# Side-chain swaps at a nanobody interface with a glutathione S-transferase family protein

Target, a glutathione S-transferase family protein from Alphaproteobacteria: MTEKSPALVLFTGPTSPFARMAQVVGTELGIAFESRTIDVYSAEFLDEFNPLRQIPTLVIDGKTAIFDSRTIFAYFDAISGKSSFSPGDDFAQMSRISLFLGLTEACLHYRMSIILPENERSEANIEKLRVRMNRSLDFLEAHAQETTEGNFRLEQIVAACTLEYIDYRYSHEWRLRCPRLDTWVKTFSQRPSMMESRPSE

Starting binder, a nanobody (VHH): QVQLVESGGGLVQAGGSLRLSCGASGTDSPPHRMGWYRQASGKQRELVASITIYGNIKYADSVKGRFTISRDNAKNTVYLQMNSLKPEDTAVYYCKALGIYNGFVSWYWGQGTQVTVSS

Backbone model:
Amino acid sequence: MTEKSPALVLFTGPTSPFARMAQVVGTELGIAFESRTIDVYSAEFLDEFNPLRQIPTLVIDGKTAIFDSRTIFAYFDAISGKSSFSPGDDFAQMSRISLFLGLTEACLHYRMSIILPENERSEANIEKLRVRMNRSLDFLEAHAQETTEGNFRLEQIVAACTLEYIDYRYSHEWRLRCPRLDTWVKTFSQRPSMMESRPSE
Amino acid sequence: QVQLVESGGGLVQAGGSLRLSCGASGTDSPPHRMGWYRQASGKQRELVASITIYGNIKYADSVKGRFTISRDNAKNTVYLQMNSLKPEDTAVYYCKALGIYNGFVSWYWGQGTQVTVSS
């Protein structure tokens, strides 16, 4: 009896941390999908699937779209059948995932601000983002055991992708600030899924 | 519209066997996950077994070794072979499927089929 698998296409970009998270989740859960790298700024075709024209966007059988990254994580978990991956009702883990995602978003906004011409930047906003990122890192480091120990799970993928995005777009200095997270991510990043999806470097 | 129809329930003596079937219709593609849940009188609905389109299977601890889930993707049908039935297995058994309809992914439930195991 031949099983028919859905045709899953994950639209990604070379530097998107959220698309990377979705790719790593899908790979680690054993989901069969095609990663298709696009230039989101020129990808008019995506508007029919995701009106925000954002990545990641998962397209099922060329017709049904799922977005944003959190919804894609949930969908991959649902079709994998693996146990203990998603947090369920663990509100503390859910909050840490939200914090890592928010830290990633702050880093993205920081990047978008600093690439503007100097006369178009808001130095107050850049400083606010820097303070937010550093405060968030300090909080996560103070509770590092909550992330670094325990079973392999969604939080750890989100954390590792976040920390490596900070290296890529903000600073390597977080590693001195966060020695426990640094030690952990150096090992976690050796997973094939993490190595294969590293931002274009 | 996605519909899930269960069959195969009934009354059986302890130690006996039943085979449940659930057919999915109206979905735009084969359901990516199908499973069986049960609800005993006065209790919450609980997972019994599930199977993904990739063949990954999960069982509740209380049924491992006695129940076998399988699926036929060509027919969009999931089966539950229940062996060595115990009075504690008495419940309404519900089919659940992760279906796609009209551009959306959602969970769907069947109406349920009664399984009664007499001592």

The site centred on a target helix carrying Y75, A78, I79 and S80, flanked by strand residues I60, T64 and I66 and loop residues K4, P6 and I31. In the starting design, CDR1 met the helix and target P6, CDR2 covered the end of the helix and the neighbouring loops, and CDR3 lay across target Y75 and the strands. Residues are numbered sequentially along each chain, without an antibody numbering scheme.

All structures and outcomes here were computed predictions rather than measurements, and real binding may differ. Each step was made on the best design so far and compared with it.

## The target helix and its neighbouring strands

The first step was L98K, in CDR3, where the leucine had rested against target Y75. The swap gave a predicted loss and was dropped. The variant could not be placed reliably on the target, so its contacts were unknown. Lysine probably offered the tyrosine ring a poorer nonpolar partner while bringing a charge that is costly to bury.

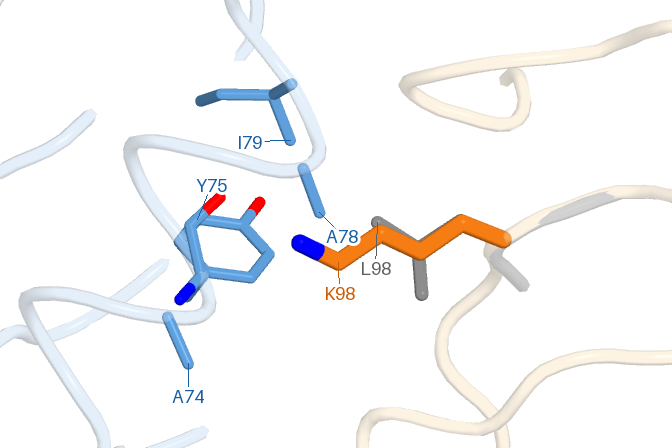
L98K laid onto the earlier design's pose near target A74, Y75, A78 and I79, with the old side chain gray, the new one orange and target residues blue. Each close-up shows one of several predicted models, with close polar atoms joined by dashes; the discussion ignores those that don't recur across predictions.

In step 2, G103N added a side chain where the binder's glycine had only grazed target T64. Predicted affinity was higher, and this became the best design so far. N103 made light contact with target K63, T64 and A65. Elsewhere, binder W107 settled against target A78, while binder I53 left target K4. A small polar amide may have suited the lysine and threonine on this strand, although the benefit could also have come from a shift in the loop.

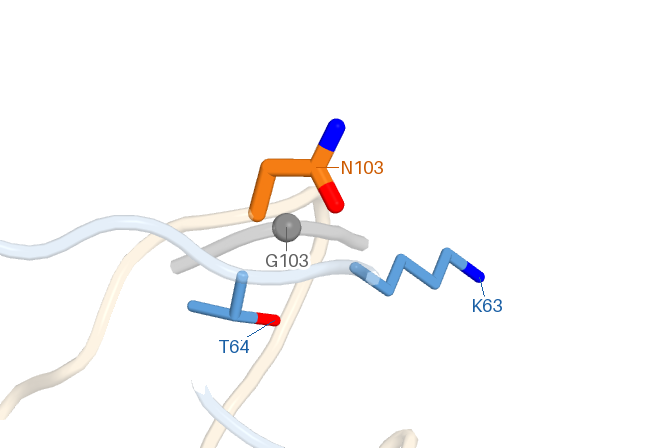
G103N beside target K63 and T64.

Step 3 introduced T52N in CDR2, replacing a threonine that lay against target I79. The variant underperformed in silico and was set aside. N52 kept that contact and hydrogen-bonded to the I79 backbone, and binder R33 gained a bond to the backbone of target S80. However, binder N56 lost its own bond to that backbone, and binder Y54 came away from target I79. The longer asparagine seemed to gain its hydrogen bond at its neighbours' expense.

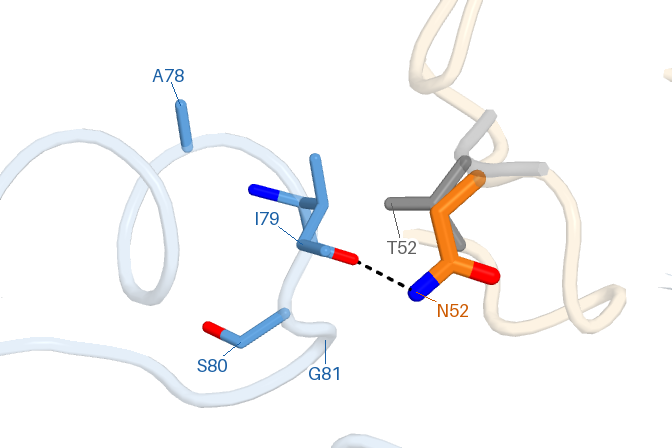
T52N with target A78, I79, S80 and G81.

Step 4, N103L, replaced the binder asparagine that skimmed target K63, T64 and A65. A large predicted loss followed, so N103 stayed. Leucine brushed the same residues, but binder W107 no longer leaned on target A78. A bulky nonpolar group may have been a poor match for this polar edge, though the contacts did not explain the size of the loss.

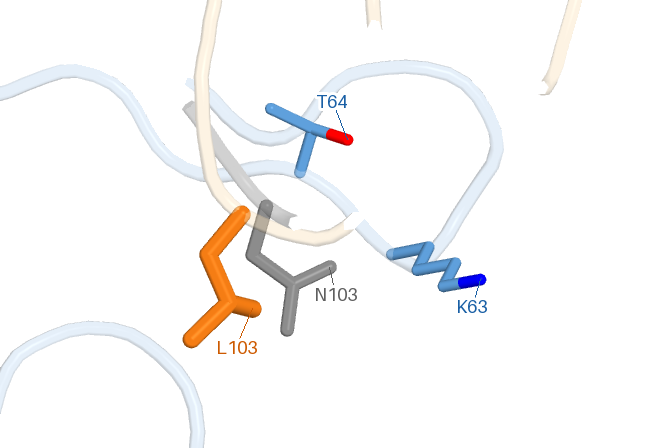
N103L next to target K63 and T64.

Step 5 combined I53M, F104N and V105Q. Binder I53 had contacted target P6, F104 had just reached target T64, and V105 had sat against target I66 and Y75. The set was predicted to destabilize the complex greatly and was discarded. No dependable binding geometry emerged. Placing a polar glutamine against isoleucine and tyrosine was a plausible cause, but its effect could not be separated from those of the other swaps.

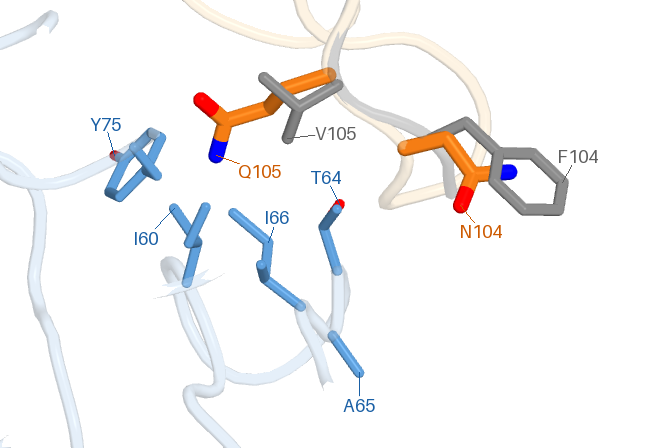
V105Q and F104N laid onto the earlier design's pose, with target I60, T64, A65, I66 and Y75.

In step 6, V105L alone lengthened the binder side chain facing target I66 and Y75. It produced a predicted gain and was carried forward. L105 kept both partners. Binder T52 recovered a hydrogen bond to the backbone of target I79, seen in the starting design, while binder H32 lost its contact with that residue. Leucine's extra carbon probably filled the hydrophobic patch more fully without adding polarity.

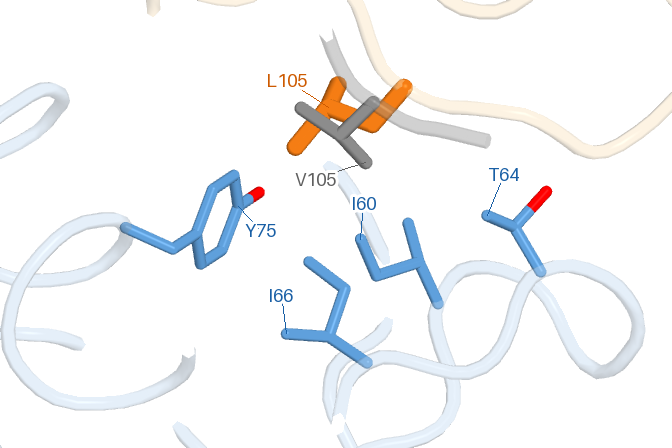
V105L among target I60, T64, I66 and Y75.

## The surface around target P6 and Y75

Step 7 made the CDR1 swap H32F. The histidine had nestled among target P6, I60 and Y75 and hydrogen-bonded to the tyrosine. Predicted affinity was much lower, and H32 was retained. The variant's position on the target was too uncertain for contacts to be assigned. Phenylalanine is aromatic too, but it is larger and lacks ring nitrogens, which suggested that the hydrogen bond, the compact ring or both mattered here.

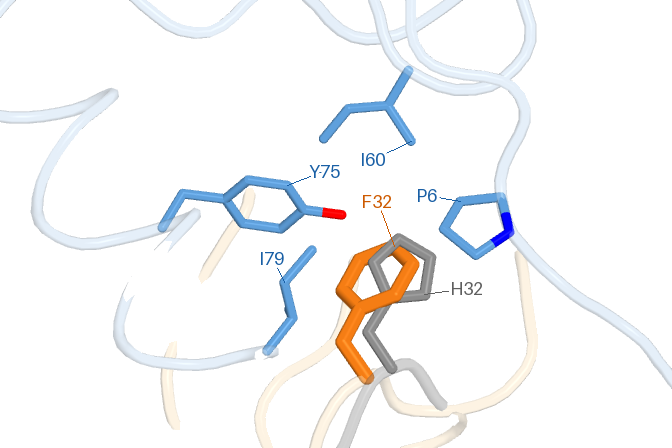
H32F with target P6, I60, Y75 and I79.

Step 8 brought together H32Y, I53V and L105N. These altered the same histidine, the isoleucine lying on target S5 and P6, and the leucine covering target I66 and Y75. The variant underperformed by a wide margin in silico, had no well-defined placement and was not kept. Tyrosine may have been too long to reproduce the histidine's bond, and the other swaps removed nonpolar surface, but no single cause was isolated.

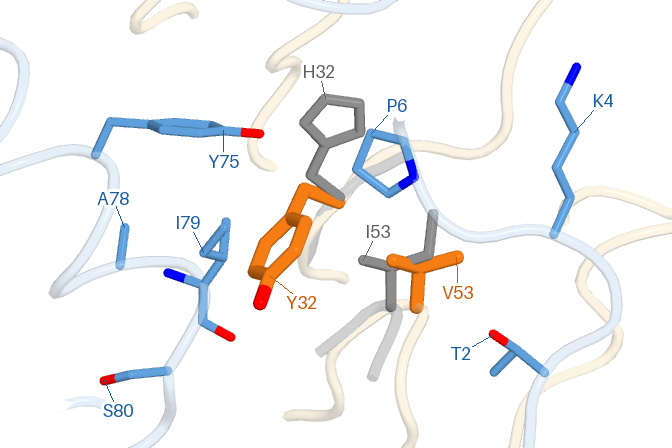
H32Y and I53V laid onto the earlier design's pose, with target T2, K4, P6, Y75, A78, I79 and S80.

Step 9 comprised S29N, I53G and L98G. Binder S29 had made glancing contact with target D61, while I53 had met target S5 and P6 and L98 had met target Y75. The result was a large predicted loss, leaving the best design so far unchanged. The new contacts could not be read with confidence. The glycines stripped hydrophobic side chains from separate parts of the interface and may also have loosened the loops, although each swap's share remained unknown.

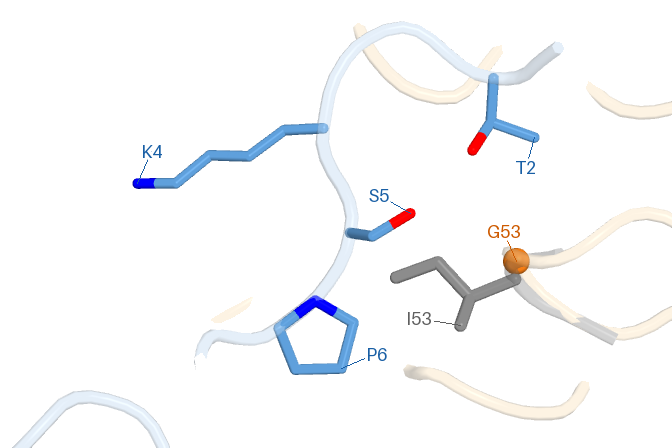
I53G laid onto the earlier design's pose near target T2, K4, S5 and P6.

## The end of the helix and the rim of the site

Step 10 applied N56S, K58L and N103A. Binder N56 had hydrogen-bonded to the backbone of target S80, K58 had brushed target S83, and N103 had lightly touched target K63 and T64. Predicted affinity was about the same, and the swaps were not adopted. S56 lost the bond and only skimmed target S80 and G81, and binder H32 left target I60. In return, L58 lay against target S83, and the A103 backbone hydrogen-bonded to target T64. These gains and losses may have roughly cancelled.

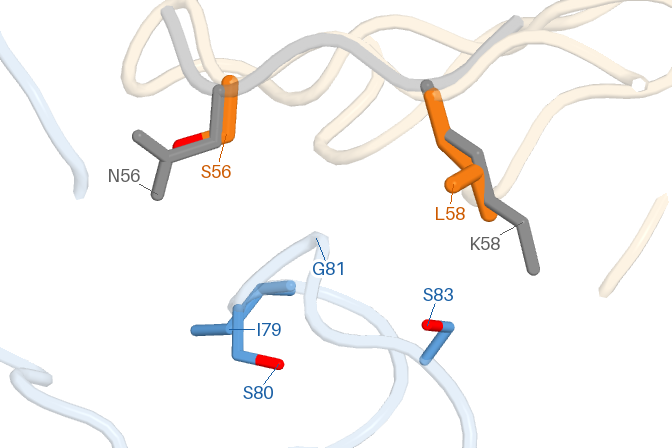
N56S and K58L with target I79, S80, G81 and S83.

In step 11, Y54F removed the hydroxyl from a CDR2 tyrosine that contacted target S5, I31 and I79. The variant performed comparably in silico, so the tyrosine remained. F54 kept target S5 and I79 and exchanged I31 for P6 and L8, while binder N56 came to rest against target S80. The hydroxyl therefore appeared dispensable on this largely nonpolar surface.

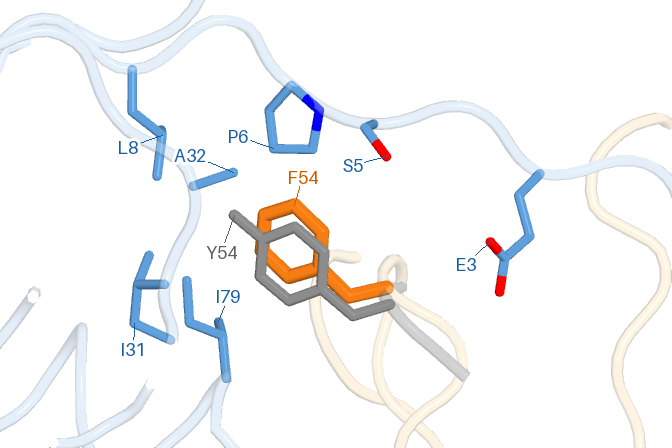
Y54F among target E3, S5, P6, L8, I31, A32 and I79.

Step 12 joined Y54L, at that same tyrosine, with G99A and F104I in CDR3. G99 had had no consistent target partner, and F104 had only grazed target T64. The combination was predicted to stabilize the complex and became the best design so far. L54 contacted just target I79, A99 still had no regular partner, and I104 remained at the fringe of target T64. Binder N56 added close contact with target S80. Smaller side chains may have let the loops seat better, or alanine may have stiffened CDR3, but the contacts gave no clear explanation and no swap could be credited alone.

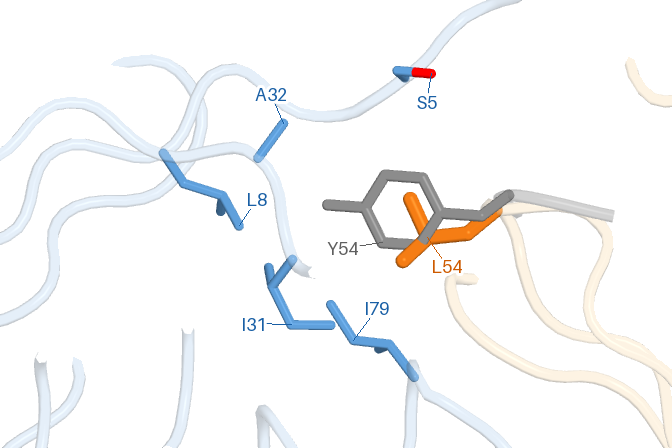
Y54L with target S5, L8, I31, A32 and I79.

Step 13 repeated T52N on this new background, where the threonine both touched target I79 and hydrogen-bonded to its backbone. The predicted loss was large, and T52 was kept. N52 stayed against target I79 and bonded to the backbones of both I79 and S80. Binder N56 again lost its bond to target S80, now leaning on G81, while binder L54 left target I79 and binder H32 left target I60. As in step 3, extra hydrogen bonding at position 52 apparently failed to repay the disturbance around it.

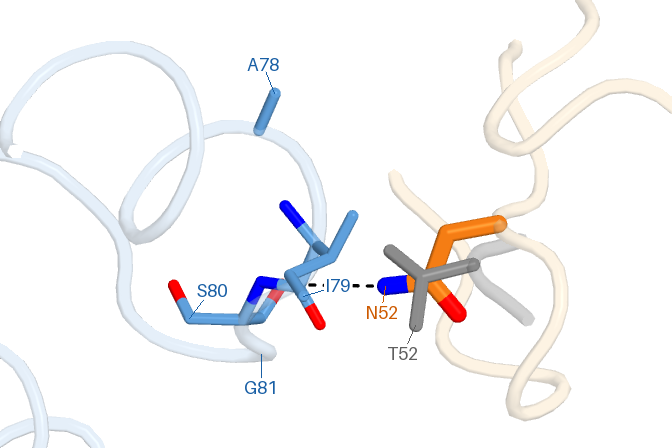
T52N in the L54 background, beside target A78, I79, S80 and G81.

## CDR1 and CDR3 over target Y75 and the strands

Step 14 combined H32M, N103W and I104T. Binder H32 had contacted target P6, I60 and Y75, with a hydrogen bond to the last. N103 by now lay firmly against target K63, and I104 was in faint contact with target T64. Predicted affinity fell sharply, no trustworthy arrangement of the complex was found, and the set was dropped. The result was consistent with the single swaps H32F and N103L, since it removed the polar ring and also put a bulky hydrophobic group at 103, but the contributions could not be separated.

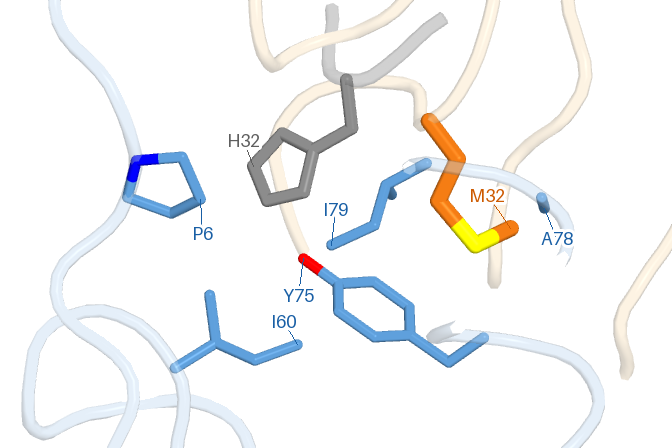
H32M with target P6, I60, Y75, A78 and I79.

Step 15, N102R, changed a CDR3 asparagine that had no lasting contact with the target. There was no appreciable predicted change, and the swap was not carried forward. Arginine found no steady partner either, so the position probably lay far enough from the target to tolerate the added length and charge.

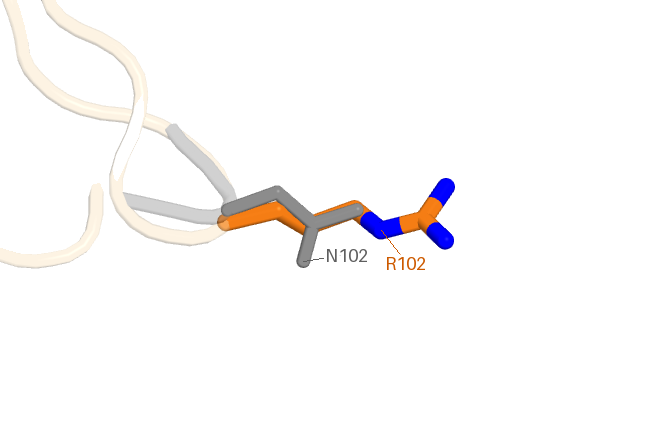
N102R, with no target residue close enough to be drawn.

In step 16, L98S placed a small polar residue where the binder's leucine had covered target Y75. The swap was predicted to destabilize the complex severely, so L98 remained. The variant's binding mode was unresolved. Together with L98K, this suggested that the tyrosine needed a substantial hydrophobic neighbour, which neither a long charged side chain nor a short polar one supplied.

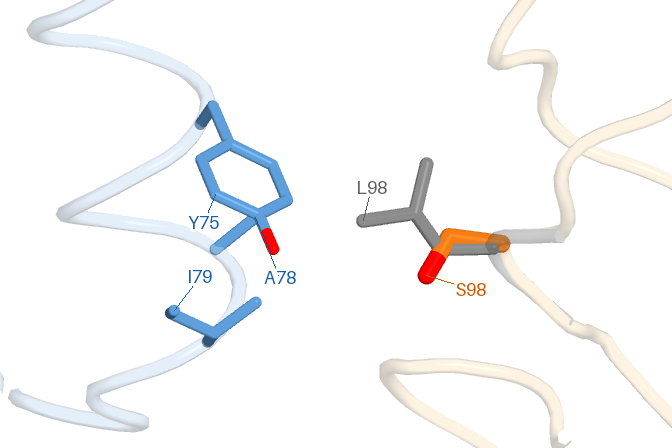
L98S laid onto the earlier design's pose near target Y75, A78 and I79.

Step 17 was I100M, at a CDR3 isoleucine seated against target I60 and T64. The variant underperformed heavily in silico and was not retained. M100 held on to target T64 but lost I60, and binder H32 lost its contact with target I60 as well. The branched, less flexible isoleucine probably fitted this strand surface in a way that methionine, though also hydrophobic, did not.

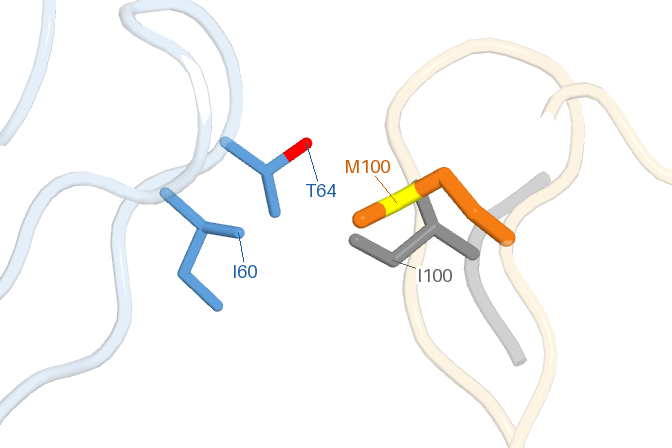
I100M against target I60 and T64.

## The interface as a whole

The best design overall came from step 12 and carried Y54L, G99A, G103N, F104I and V105L. Its predicted affinity was far higher than that of the starting nanobody, and its interface was modelled with confidence.

Final binder: QVQLVESGGGLVQAGGSLRLSCGASGTDSPPHRMGWYRQASGKQRELVASITILGNIKYADSVKGRFTISRDNAKNTVYLQMNSLKPEDTAVYYCKALAIYNNILSWYWGQGTQVTVSS

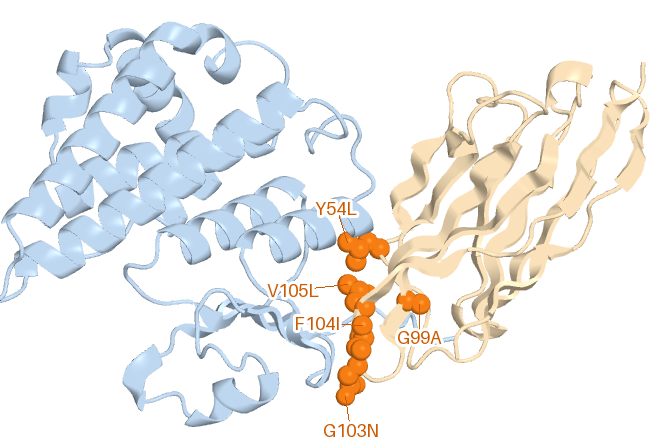
The whole final complex, with the target pale blue, the binder pale orange and the side chains that differ from the start shown as orange spheres.

The predictions favoured a binder that covered target Y75, I60 and I66 with well-fitted aliphatic side chains: leucine at 98, isoleucine at 100, and leucine in preference to valine at 105. Beside these, binder H32 supplied a compact ring that reached target P6 and I60 and hydrogen-bonded to Y75.

At the end of the helix, the favoured arrangement had binder R33, T52 and N56 hydrogen-bonded to the backbones of target A78, I79 and S80, respectively. Of these, only T52 was tested alone. Binder P30 and I53 covered the target's N-terminal loop, though their individual importance was not established. Asparagine was preferred to glycine or leucine at binder position 103, next to target K63, whereas positions 54 and 102 allowed more latitude.

The predictions argued against polar or charged residues at binder position 98, phenylalanine at 32, methionine at 100 and bulky hydrophobic groups at 103. They also disfavoured asparagine at 52, where a new hydrogen bond came with the loss of neighbouring contacts.